# Sequence changes in a nanobody against a PqqD family protein from Microbacteriaceae

Target, PqqD family protein (Microbacteriaceae; possibly one domain of it): MTRLRPASGVAVVEEGGVVYAASLPDGPIVVLDGGAAAIWVEALDGPRSTLADRVAAITDAAVGDIRADVESFVDELVRRGLLTEREPDRDRSAAARG

Starting binder, a nanobody numbered sequentially rather than by an antibody scheme: QVQLVESGGGSVQAGGSLRLSCAASGKLVRIRTLGWFRQAPGKEREGVAALSVDDGSTYYADSVKGRFTVSLDNAKNTVYLQMNSLKPEDTALYYCAADVLSPIPTLDPDEYDYWGQGTQVTVSA

Here is the predicted structure of the unmutated complex.
């Protein structure tokens, strides 16, 4: 079961339903609103396997209409260095500290 | 899924003009920046022009400034590249690309998340 978290060195501010993130020190500020913000928030709040279903519920969308977009967007967040995908053993370590 | 479809490529004599189009579509996430890139045989892909969907700001490679203009038709979700005063060195496969994260126009291809298949532009001497 795969979990997602902000990658090391990423600063995040959530304000007014918008997520602002940057990979410090030199990454550009990215702006996530609407569906993109929903994806970010839900990615951090549960397992990746149910992410599209949870985003569909929040955005009042049919999951079949958005699943490909949700998965593709998460892949880009990982590629761009904003999220990292961890196996449960690393996630288990992080949970023990917190 | 963001999809990008280029059209408008072709062959033209040096000094001529072409207008490339890129139809962009997506359902869940907003495209923030649209860019045009090109790749000639044996060369690395290079940025040509970029446009912010958020505020309309643009950025151009030095080699095309004053000759190429990028523009957006919001009603059709279509970005254009008007190419004037074409030179043989403009010959390349031209790609449309979308950045779904940053609204700041850039020519760094690593900041673009989705890519079209490309349209060929050939400029004969």
């Amino acid at each position: 079961m795969t979990r997602l978290r902000p990658a090391s060195g990423v600063a995040v501010v959530e304000e007014g339903g918008v997520v602002y993130a940057a990979s410090l020190p030199d990454g550009p500020i990215v702006v996530l609103d609407g569906g993109a913000a929903a994806i970010w928030v839900e990615a951090l709040d549960g397992p990746r396997s149910t992410l599209a279903d949870r985003v569909a519920a929040i955005t009042d969308a049919a999951v079949g209409d958005i699943r490909a977009d949700v998965e593709s967007f998460v892949d880009e967040l990982v590629r761009r260095g904003l999220l990292t995908e961890r196996e449960p053993d690393r996630d288990r370590s992080a949970a023990a500290r917190g | 899924q963001v999809q990008l479809v280029e059209s408008g490529g072709g062959s033209v004599q040096a000094g001529g003009s072409l207008r490339l189009s890129c139809a962009a579509s997506g359902k869940l996430v907003r495209i923030r920046t649209l860019g045009w890139f090109r790749q000639a045989p044996g060369k690395e892909r290079e940025g040509v022009a970029a446009l912010s969907v958020d505020d309309g700001s643009t950025y151009y490679a030095d080699s095309v400034k004053g000759r190429f203009t990028v523009s957006l038709d919001n009603a059709k979700n279509t970005v254009y590249l008007q190419m004037n005063s074409l030179k043989p060195e403009d010959t390349a496969l031209y790609y449309c690309a979308a950045d779904v994260l940053s609204p700041i126009p850039t020519l760094d291809p690593d900041e673009y998340d989705y890519w079209g298949q490309g349209t060929q532009v050939t400029v004969s001497a």

The structures described here are computed models, and every stated effect on binding comes from a calculation on the modelled interface, not from a laboratory measurement.

## 1. p.Glu111Leu

The first variant carried p.Glu111Leu, in CDR3 of the starting binder. This mutation was predicted to improve binding, and the variant became the new parent. Glu111 had touched the target only through its backbone, which hydrogen-bonded to target Arg80. Leu111 kept that bond and added side-chain packing against the same arginine. Nearby, the side chain of binder Ser102 gained a hydrogen bond to the backbone of target Ile29. The glutamate's charge had made no salt bridge with Arg80, so little was lost with it. A plausible reason for the gain is that leucine's nonpolar side chain can pack along the hydrocarbon part of arginine.

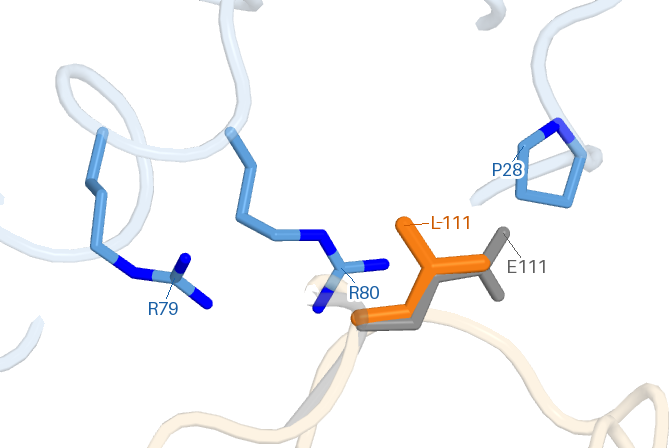
Close-up of p.Glu111Leu, with the old side chain in gray, the new one in orange and target residues Pro28, Arg79 and Arg80 in blue. Dashes in these pictures mark polar contacts in a single prediction; the text follows the consensus of the predictions, so the two can differ.

## 2. p.Leu101Val

The next mutation, p.Leu101Val, shortened a CDR3 side chain in the Leu111 parent. Predicted affinity was far lower, and the parent was retained. Leu101 had packed on target Val30, Phe73, Leu77 and Arg80, while its backbone paired with that of target Val31. For the valine variant, the model did not settle on a reliable placement, so its contacts cannot be compared residue by residue. Valine is also nonpolar but smaller, which suggests that this pocket depends on the bulk of the side chain as well as its greasiness.

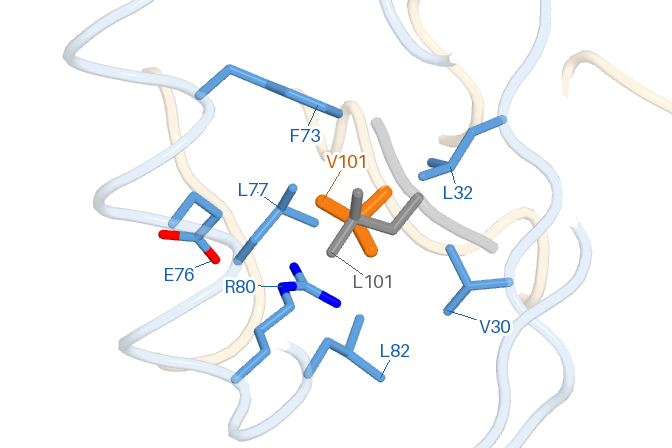
Close-up of p.Leu101Val in the Leu111 parent, with target residues Val30, Phe73, Leu77 and Arg80 among those drawn.

## 3. p.Val100Gly

One position earlier in CDR3, p.Val100Gly removed a whole side chain. The mutation was predicted to impair binding, and the parent stayed as it was. Val100 had packed on target Phe73, whereas Gly100 made only marginal contact with Phe73 and Val31. Two neighboring contacts also disappeared: binder Val29 no longer packed on target Ala36, and binder Tyr114 lost its hydrogen bond to target Ser72. Glycine has no side chain to cover an aromatic ring, which probably accounts for part of the loss.

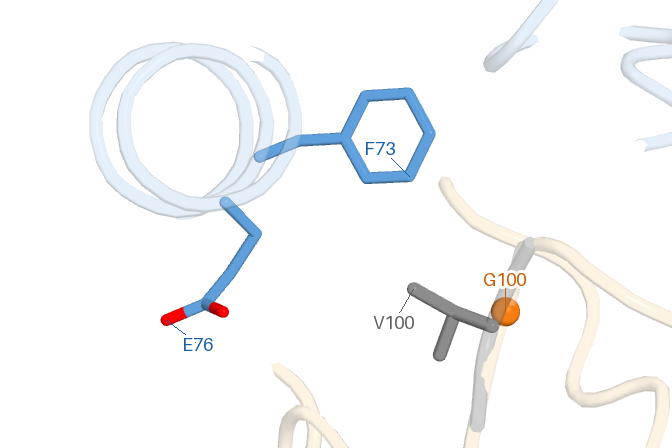
Close-up of p.Val100Gly, with target residues Phe73 and Glu76 drawn.

## 4. p.Tyr112Lys

The variant p.Tyr112Lys exchanged an aromatic residue for a positively charged one near the end of CDR3. It was predicted to boost binding by a large margin and became the new parent, now carrying Leu111 and Lys112. Tyr112 had made only slight contact with target Arg79. In the variant, the backbone of Lys112 hydrogen-bonded to that arginine, while binder Leu28 stopped packing on target Val70. The lysine side chain itself formed no listed contact, and its charge matches that of Arg79. These modest changes do not explain so large a predicted gain.

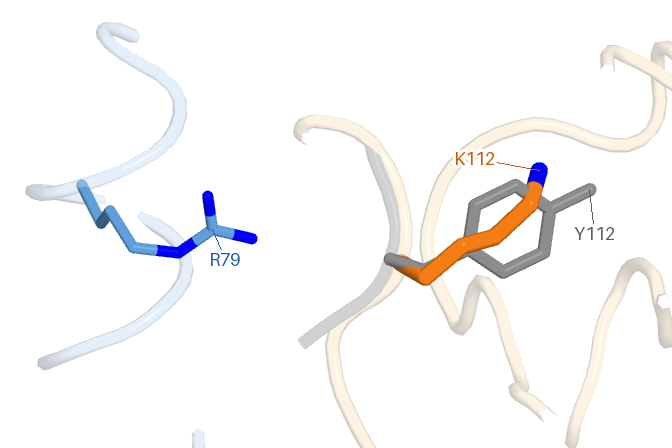
Close-up of p.Tyr112Lys, with target residue Arg79 drawn.

## 5. p.Arg32Ile

In CDR1, p.Arg32Ile replaced a charged side chain with a nonpolar one. Predicted affinity fell sharply, so the mutation was not carried forward. Arg32 had done three things at once: it formed a salt bridge with target Asp33, hydrogen-bonded through its side chain to the backbone of target Val31, and packed on Val31. Ile32 kept only a trace of contact with Val31. Binder Ser102 gained a hydrogen bond to target Arg80 but lost the one to the backbone of Ile29. Isoleucine cannot pair with an aspartate's negative charge, which is a likely cause of the drop.

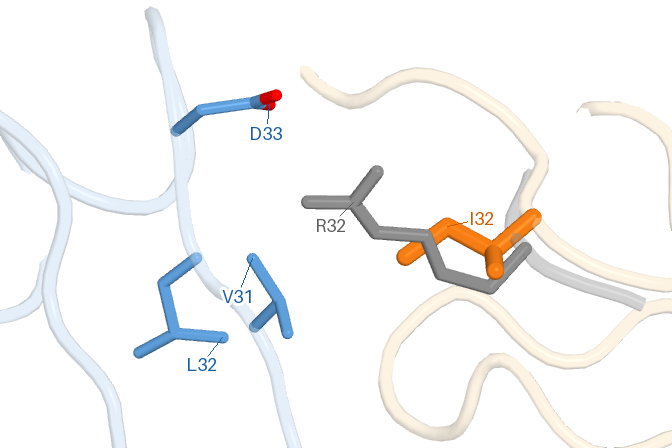
Close-up of p.Arg32Ile, with target residues Val31, Leu32 and Asp33 drawn.

## 6. p.Asp113Gly

At the tail of CDR3, p.Asp113Gly removed a negatively charged side chain from the parent with Leu111 and Lys112. The change was predicted to improve binding, and Gly113 was added to the parent. Asp113 had formed salt bridges with target Arg79 and Arg80, but it also packed close to target Glu76, which bears the same charge. Gly113 made only faint contact with Glu76 and Arg79. The backbone hydrogen bond from Lys112 to Arg79 was lost too, as was the one from the Arg32 side chain to the Val31 backbone. On a simple count of contacts, the variant should have suffered. Relief of the repulsion from Glu76 may have outweighed those losses, though the contacts alone do not prove it.

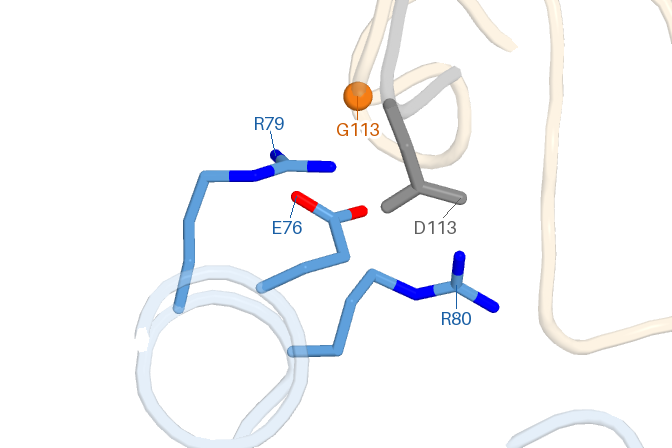
Close-up of p.Asp113Gly, with target residues Glu76, Arg79 and Arg80 drawn.

## 7. p.Pro103Gln

The mutation p.Pro103Gln put a longer, polar side chain in the middle of CDR3. It was predicted to diminish binding, and the parent was unchanged. Pro103 had packed on target Val31; Gln103 held no stable contact with the target. Binder Ser102 also lost its hydrogen bond to the backbone of Ile29, and Leu111 no longer packed on target Pro28. A new hydrogen bond from the Arg32 side chain to the Val31 backbone did not make up the difference. Polar glutamine is probably a poorer partner than proline for the nonpolar valine.

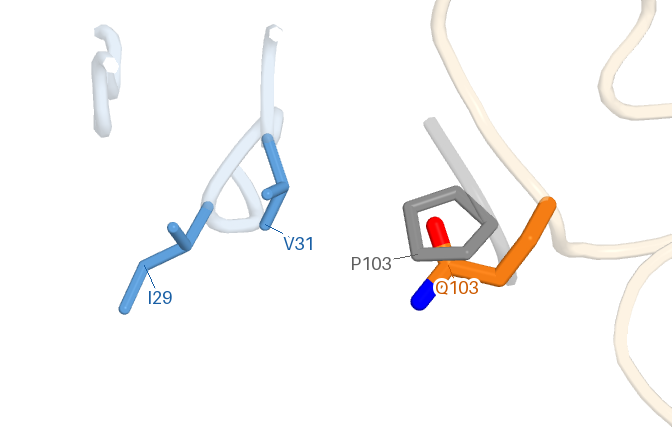
Close-up of p.Pro103Gln, with target residues Ile29 and Val31 drawn.

## 8. p.Asp99Glu

A conservative change followed at the start of the CDR3 contact region: p.Asp99Glu, which kept the negative charge but lengthened the side chain. Predicted affinity was nevertheless far lower, and Asp99 was kept. In the parent, Asp99 formed a salt bridge with target Arg80. In the variant, the nanobody was modelled in a different pose and Glu99 had no lasting contact with the target. Since the charge was the same, the extra length is the likelier source of trouble.

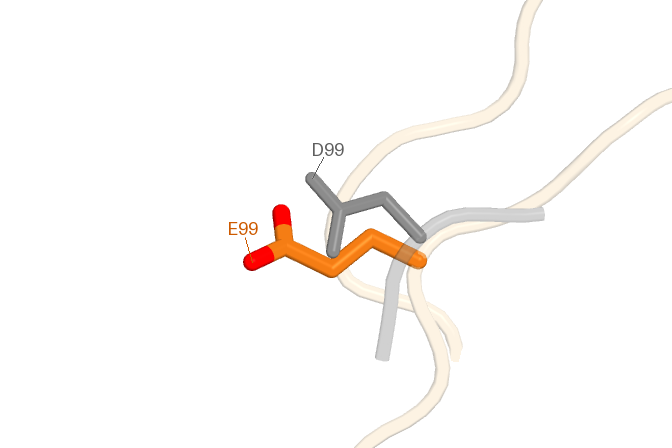
Close-up of p.Asp99Glu, with the old binder laid onto the new pose and no target residue close enough to be drawn.

## 9. p.Leu101Val in the updated parent

The mutation p.Leu101Val was examined again, this time alongside Leu111, Lys112 and Gly113. Once more it was predicted to impair binding severely, and Leu101 remained. Here the contacts could be read. Val101 still packed on target Val30 and Phe73, touched Leu32, and preserved the backbone pairing with Val31. It no longer reached Leu77 or Arg80, however, and binder Leu111 lost its packing on Pro28. The smaller side chain apparently left part of the pocket unfilled, in keeping with the earlier result.

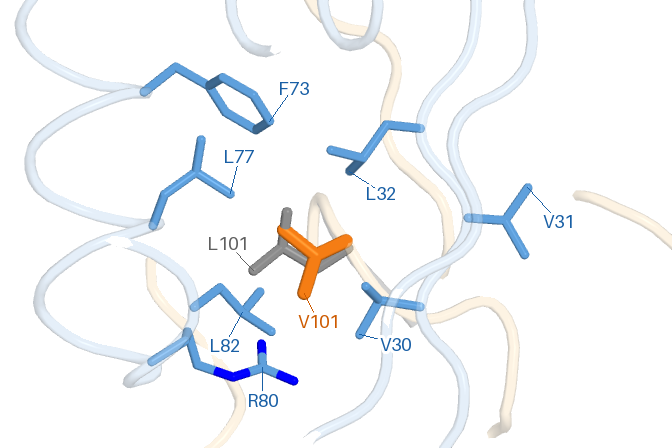
Close-up of p.Leu101Val in the parent with Leu111, Lys112 and Gly113, with target residues Val30, Leu32, Phe73, Leu77 and Arg80 among those drawn.

## 10. p.Asp99Ser

With p.Asp99Ser, the acidic residue facing target Arg80 became small and neutral. The variant was predicted to bind far less well than the parent, which was kept. No dependable pose emerged for it, so the fate of individual contacts is uncertain. Serine is polar but uncharged and cannot form the salt bridge that Asp99 made with Arg80, a probable contributor to the loss.

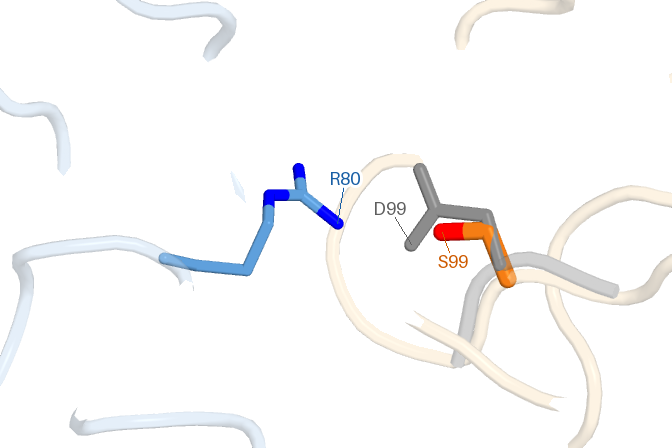
Close-up of p.Asp99Ser, with the variant laid onto the earlier design's pose and target residue Arg80 drawn.

## 11. p.Asp99Leu

The variant p.Asp99Leu tested a nonpolar side chain at the same position. Predicted affinity again dropped greatly, and Asp99 was retained. As with serine, the modelled placement was too uncertain to support a contact-by-contact account. Leucine offers bulk but no charge, so it too would leave target Arg80 without its acidic partner.

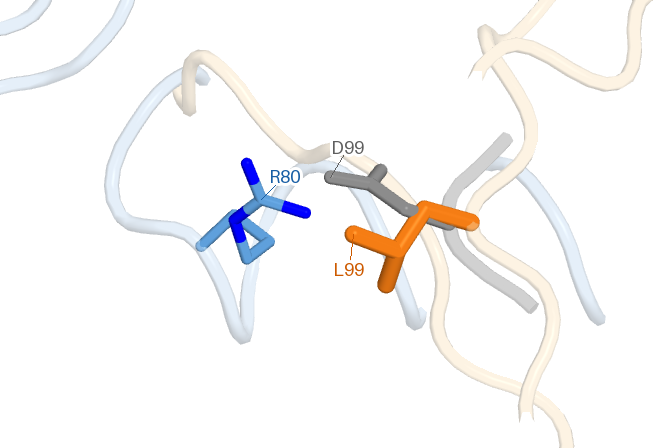
Close-up of p.Asp99Leu, with the variant laid onto the earlier design's pose and target residue Arg80 drawn.

## 12. p.Arg32Tyr

Back in CDR1, p.Arg32Tyr introduced a large aromatic residue that can still hydrogen-bond. The mutation was predicted to diminish binding, so Arg32 stayed. In the parent, Arg32 packed on target Val31 and formed a salt bridge with target Asp33. Tyr32 kept the packing and gained a side-chain hydrogen bond to the Val31 backbone, but the salt bridge was gone. As with isoleucine, losing the positive charge opposite Asp33 is the likely cost.

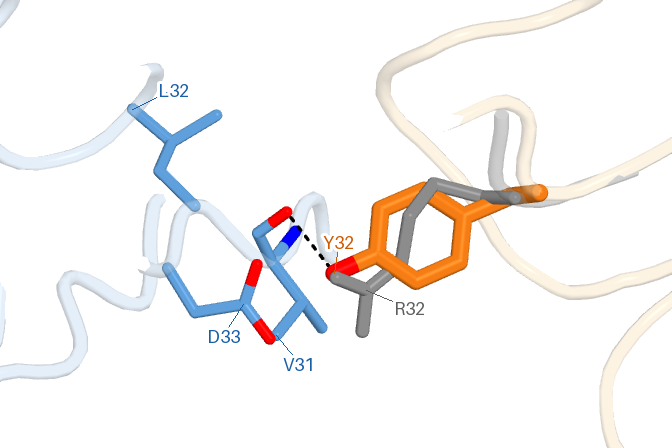
Close-up of p.Arg32Tyr, with target residues Val31, Leu32 and Asp33 drawn.

## 13. p.Leu28Thr

The CDR1 mutation p.Leu28Thr swapped a nonpolar side chain for a smaller, polar one. Predicted binding was essentially unchanged, and the parent was kept. Leu28 had packed on target Gly35, Ile39, Ile66 and Asp69. Thr28 gave up most of that surface but packed on Asp69 and hydrogen-bonded to it through both backbone and side chain. The Arg32 side chain also regained its hydrogen bond to the Val31 backbone. The new polar contacts may have offset the lost nonpolar ones.

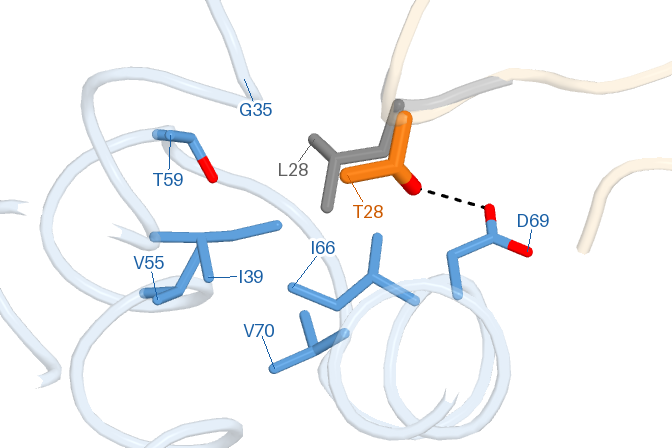
Close-up of p.Leu28Thr, with target residues Gly35, Ile39, Ile66 and Asp69 among those drawn.

## 14. p.Lys112Tyr

The variant p.Lys112Tyr restored the original tyrosine, now next to Gly113. It was predicted to bind about as well as the parent, and Lys112 was kept. Both side chains only grazed target Glu76 and Arg79. Elsewhere, Arg32 gained its hydrogen bond to the Val31 backbone, while binder Asp99 came close to the like-charged Glu76. The large benefit predicted for lysine when Asp113 was present therefore did not show with Gly113, which suggests that it depended on the neighboring residue.

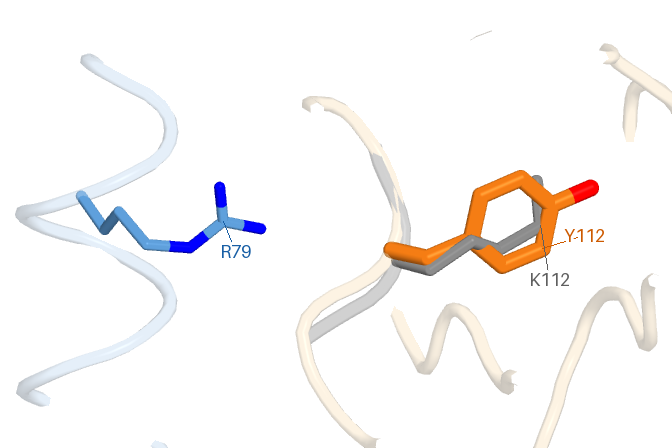
Close-up of p.Lys112Tyr, with target residue Arg79 drawn.

## 15. p.Leu111Pro

At the CDR3 position changed first, p.Leu111Pro brought in a rigid residue. Predicted affinity was much lower, and Leu111 was retained. Leu111 had packed on target Pro28 and Arg80 and hydrogen-bonded to Arg80 through its backbone; Pro111 kept none of this. Binder Ser102 lost its bond to the Ile29 backbone. Asp110 exchanged its backbone hydrogen bond to Arg79 for a salt bridge, but moved close to like-charged Glu76, while Lys112 packed on Arg79. Proline's ring restricts the backbone, which may have disrupted this stretch.

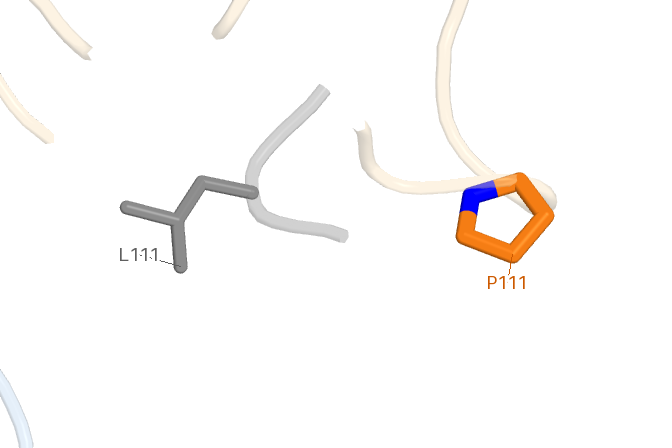
Close-up of p.Leu111Pro, with the old binder laid onto the new pose and no target residue close enough to be drawn.

## 16. p.Leu101Ala

The mutation p.Leu101Ala cut the central CDR3 side chain down further than valine had. It was predicted to impair binding greatly, and the parent stood. Ala101 preserved the backbone pairing with Val31 and packed on Val30, but lost Phe73, Leu77 and Arg80. The Arg32–Asp33 salt bridge, the Ser102 bond to Ile29 and the packing of Leu111 on Arg80 also vanished; only an Arg32 hydrogen bond to the Val31 backbone was gained. Alanine is probably too small to fill the pocket.

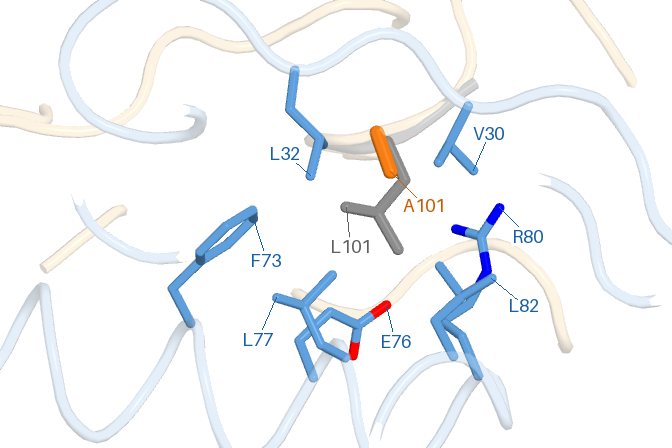
Close-up of p.Leu101Ala, with target residues Val30, Phe73, Leu77 and Arg80 among those drawn.

## 17. p.Leu28Lys

Finally, p.Leu28Lys placed a long, positively charged side chain in CDR1. The variant was predicted to bind less well, and Leu28 was kept. Lys28 packed on target Asp69 and hydrogen-bonded through its side chain to the Asp65 backbone, but lost contact with Gly35, Ile39 and Ile66. Binder Ile104 began packing on Ile29, and Arg32 traded its salt bridge with Asp33 for a hydrogen bond to the Val31 backbone. Threonine gave up similar nonpolar packing without a predicted penalty, so the broken salt bridge is the more likely cause.

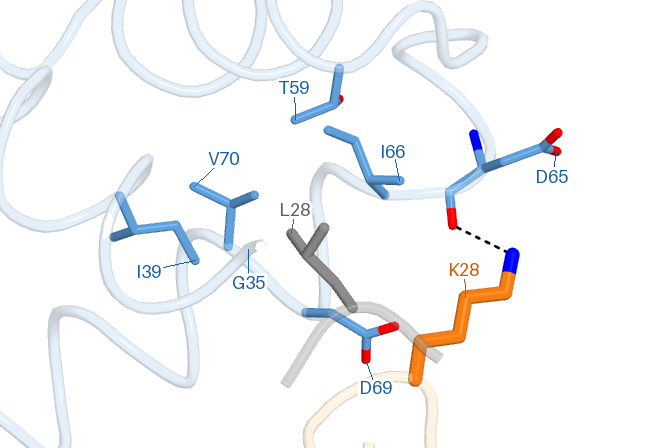
Close-up of p.Leu28Lys, with target residues Gly35, Ile39, Asp65, Ile66 and Asp69 among those drawn.

## Overall best design

The best design combined p.Glu111Leu + p.Tyr112Lys + p.Asp113Gly. Its predicted affinity was far higher than that of the starting binder, and its modelled interface was confident.

Final binder: QVQLVESGGGSVQAGGSLRLSCAASGKLVRIRTLGWFRQAPGKEREGVAALSVDDGSTYYADSVKGRFTVSLDNAKNTVYLQMNSLKPEDTALYYCAADVLSPIPTLDPDLKGYWGQGTQVTVSA

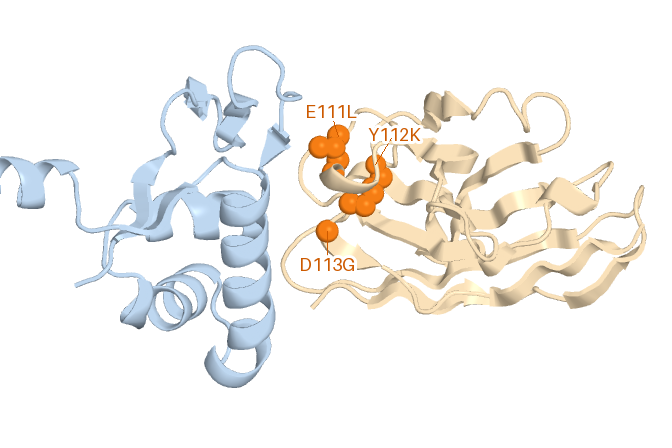
The whole final complex, with the target in pale blue, the binder in pale orange and the side chains that differ from the start as orange spheres.

## What this target wants from a binder

The predictions favored a nonpolar CDR3 core flanked by well-placed charges. Position 101 needed a full leucine to fill the pocket formed by target Val30, Phe73, Leu77 and Arg80; valine and alanine both fell far short, even where the backbone pairing with Val31 survived. Val100 and Pro103 supplied smaller nonpolar contacts, and glycine and glutamine, respectively, were poor replacements.

Two charged positions stood out. Position 99 favored aspartate opposite target Arg80: serine, leucine and even the longer glutamate were all predicted to be much worse. Position 32 favored arginine opposite target Asp33, since neither isoleucine nor tyrosine made up for the missing charge.

Position 111 favored leucine over glutamate, while proline was best avoided. Position 28 tolerated leucine or threonine, but not lysine. At position 113, glycine was preferred to aspartate, perhaps because an acid there sits near target Glu76. Lysine at 112 helped beside Asp113 but matched tyrosine beside Gly113, so it is not a general rule. Whether any of these designs truly binds remains unknown.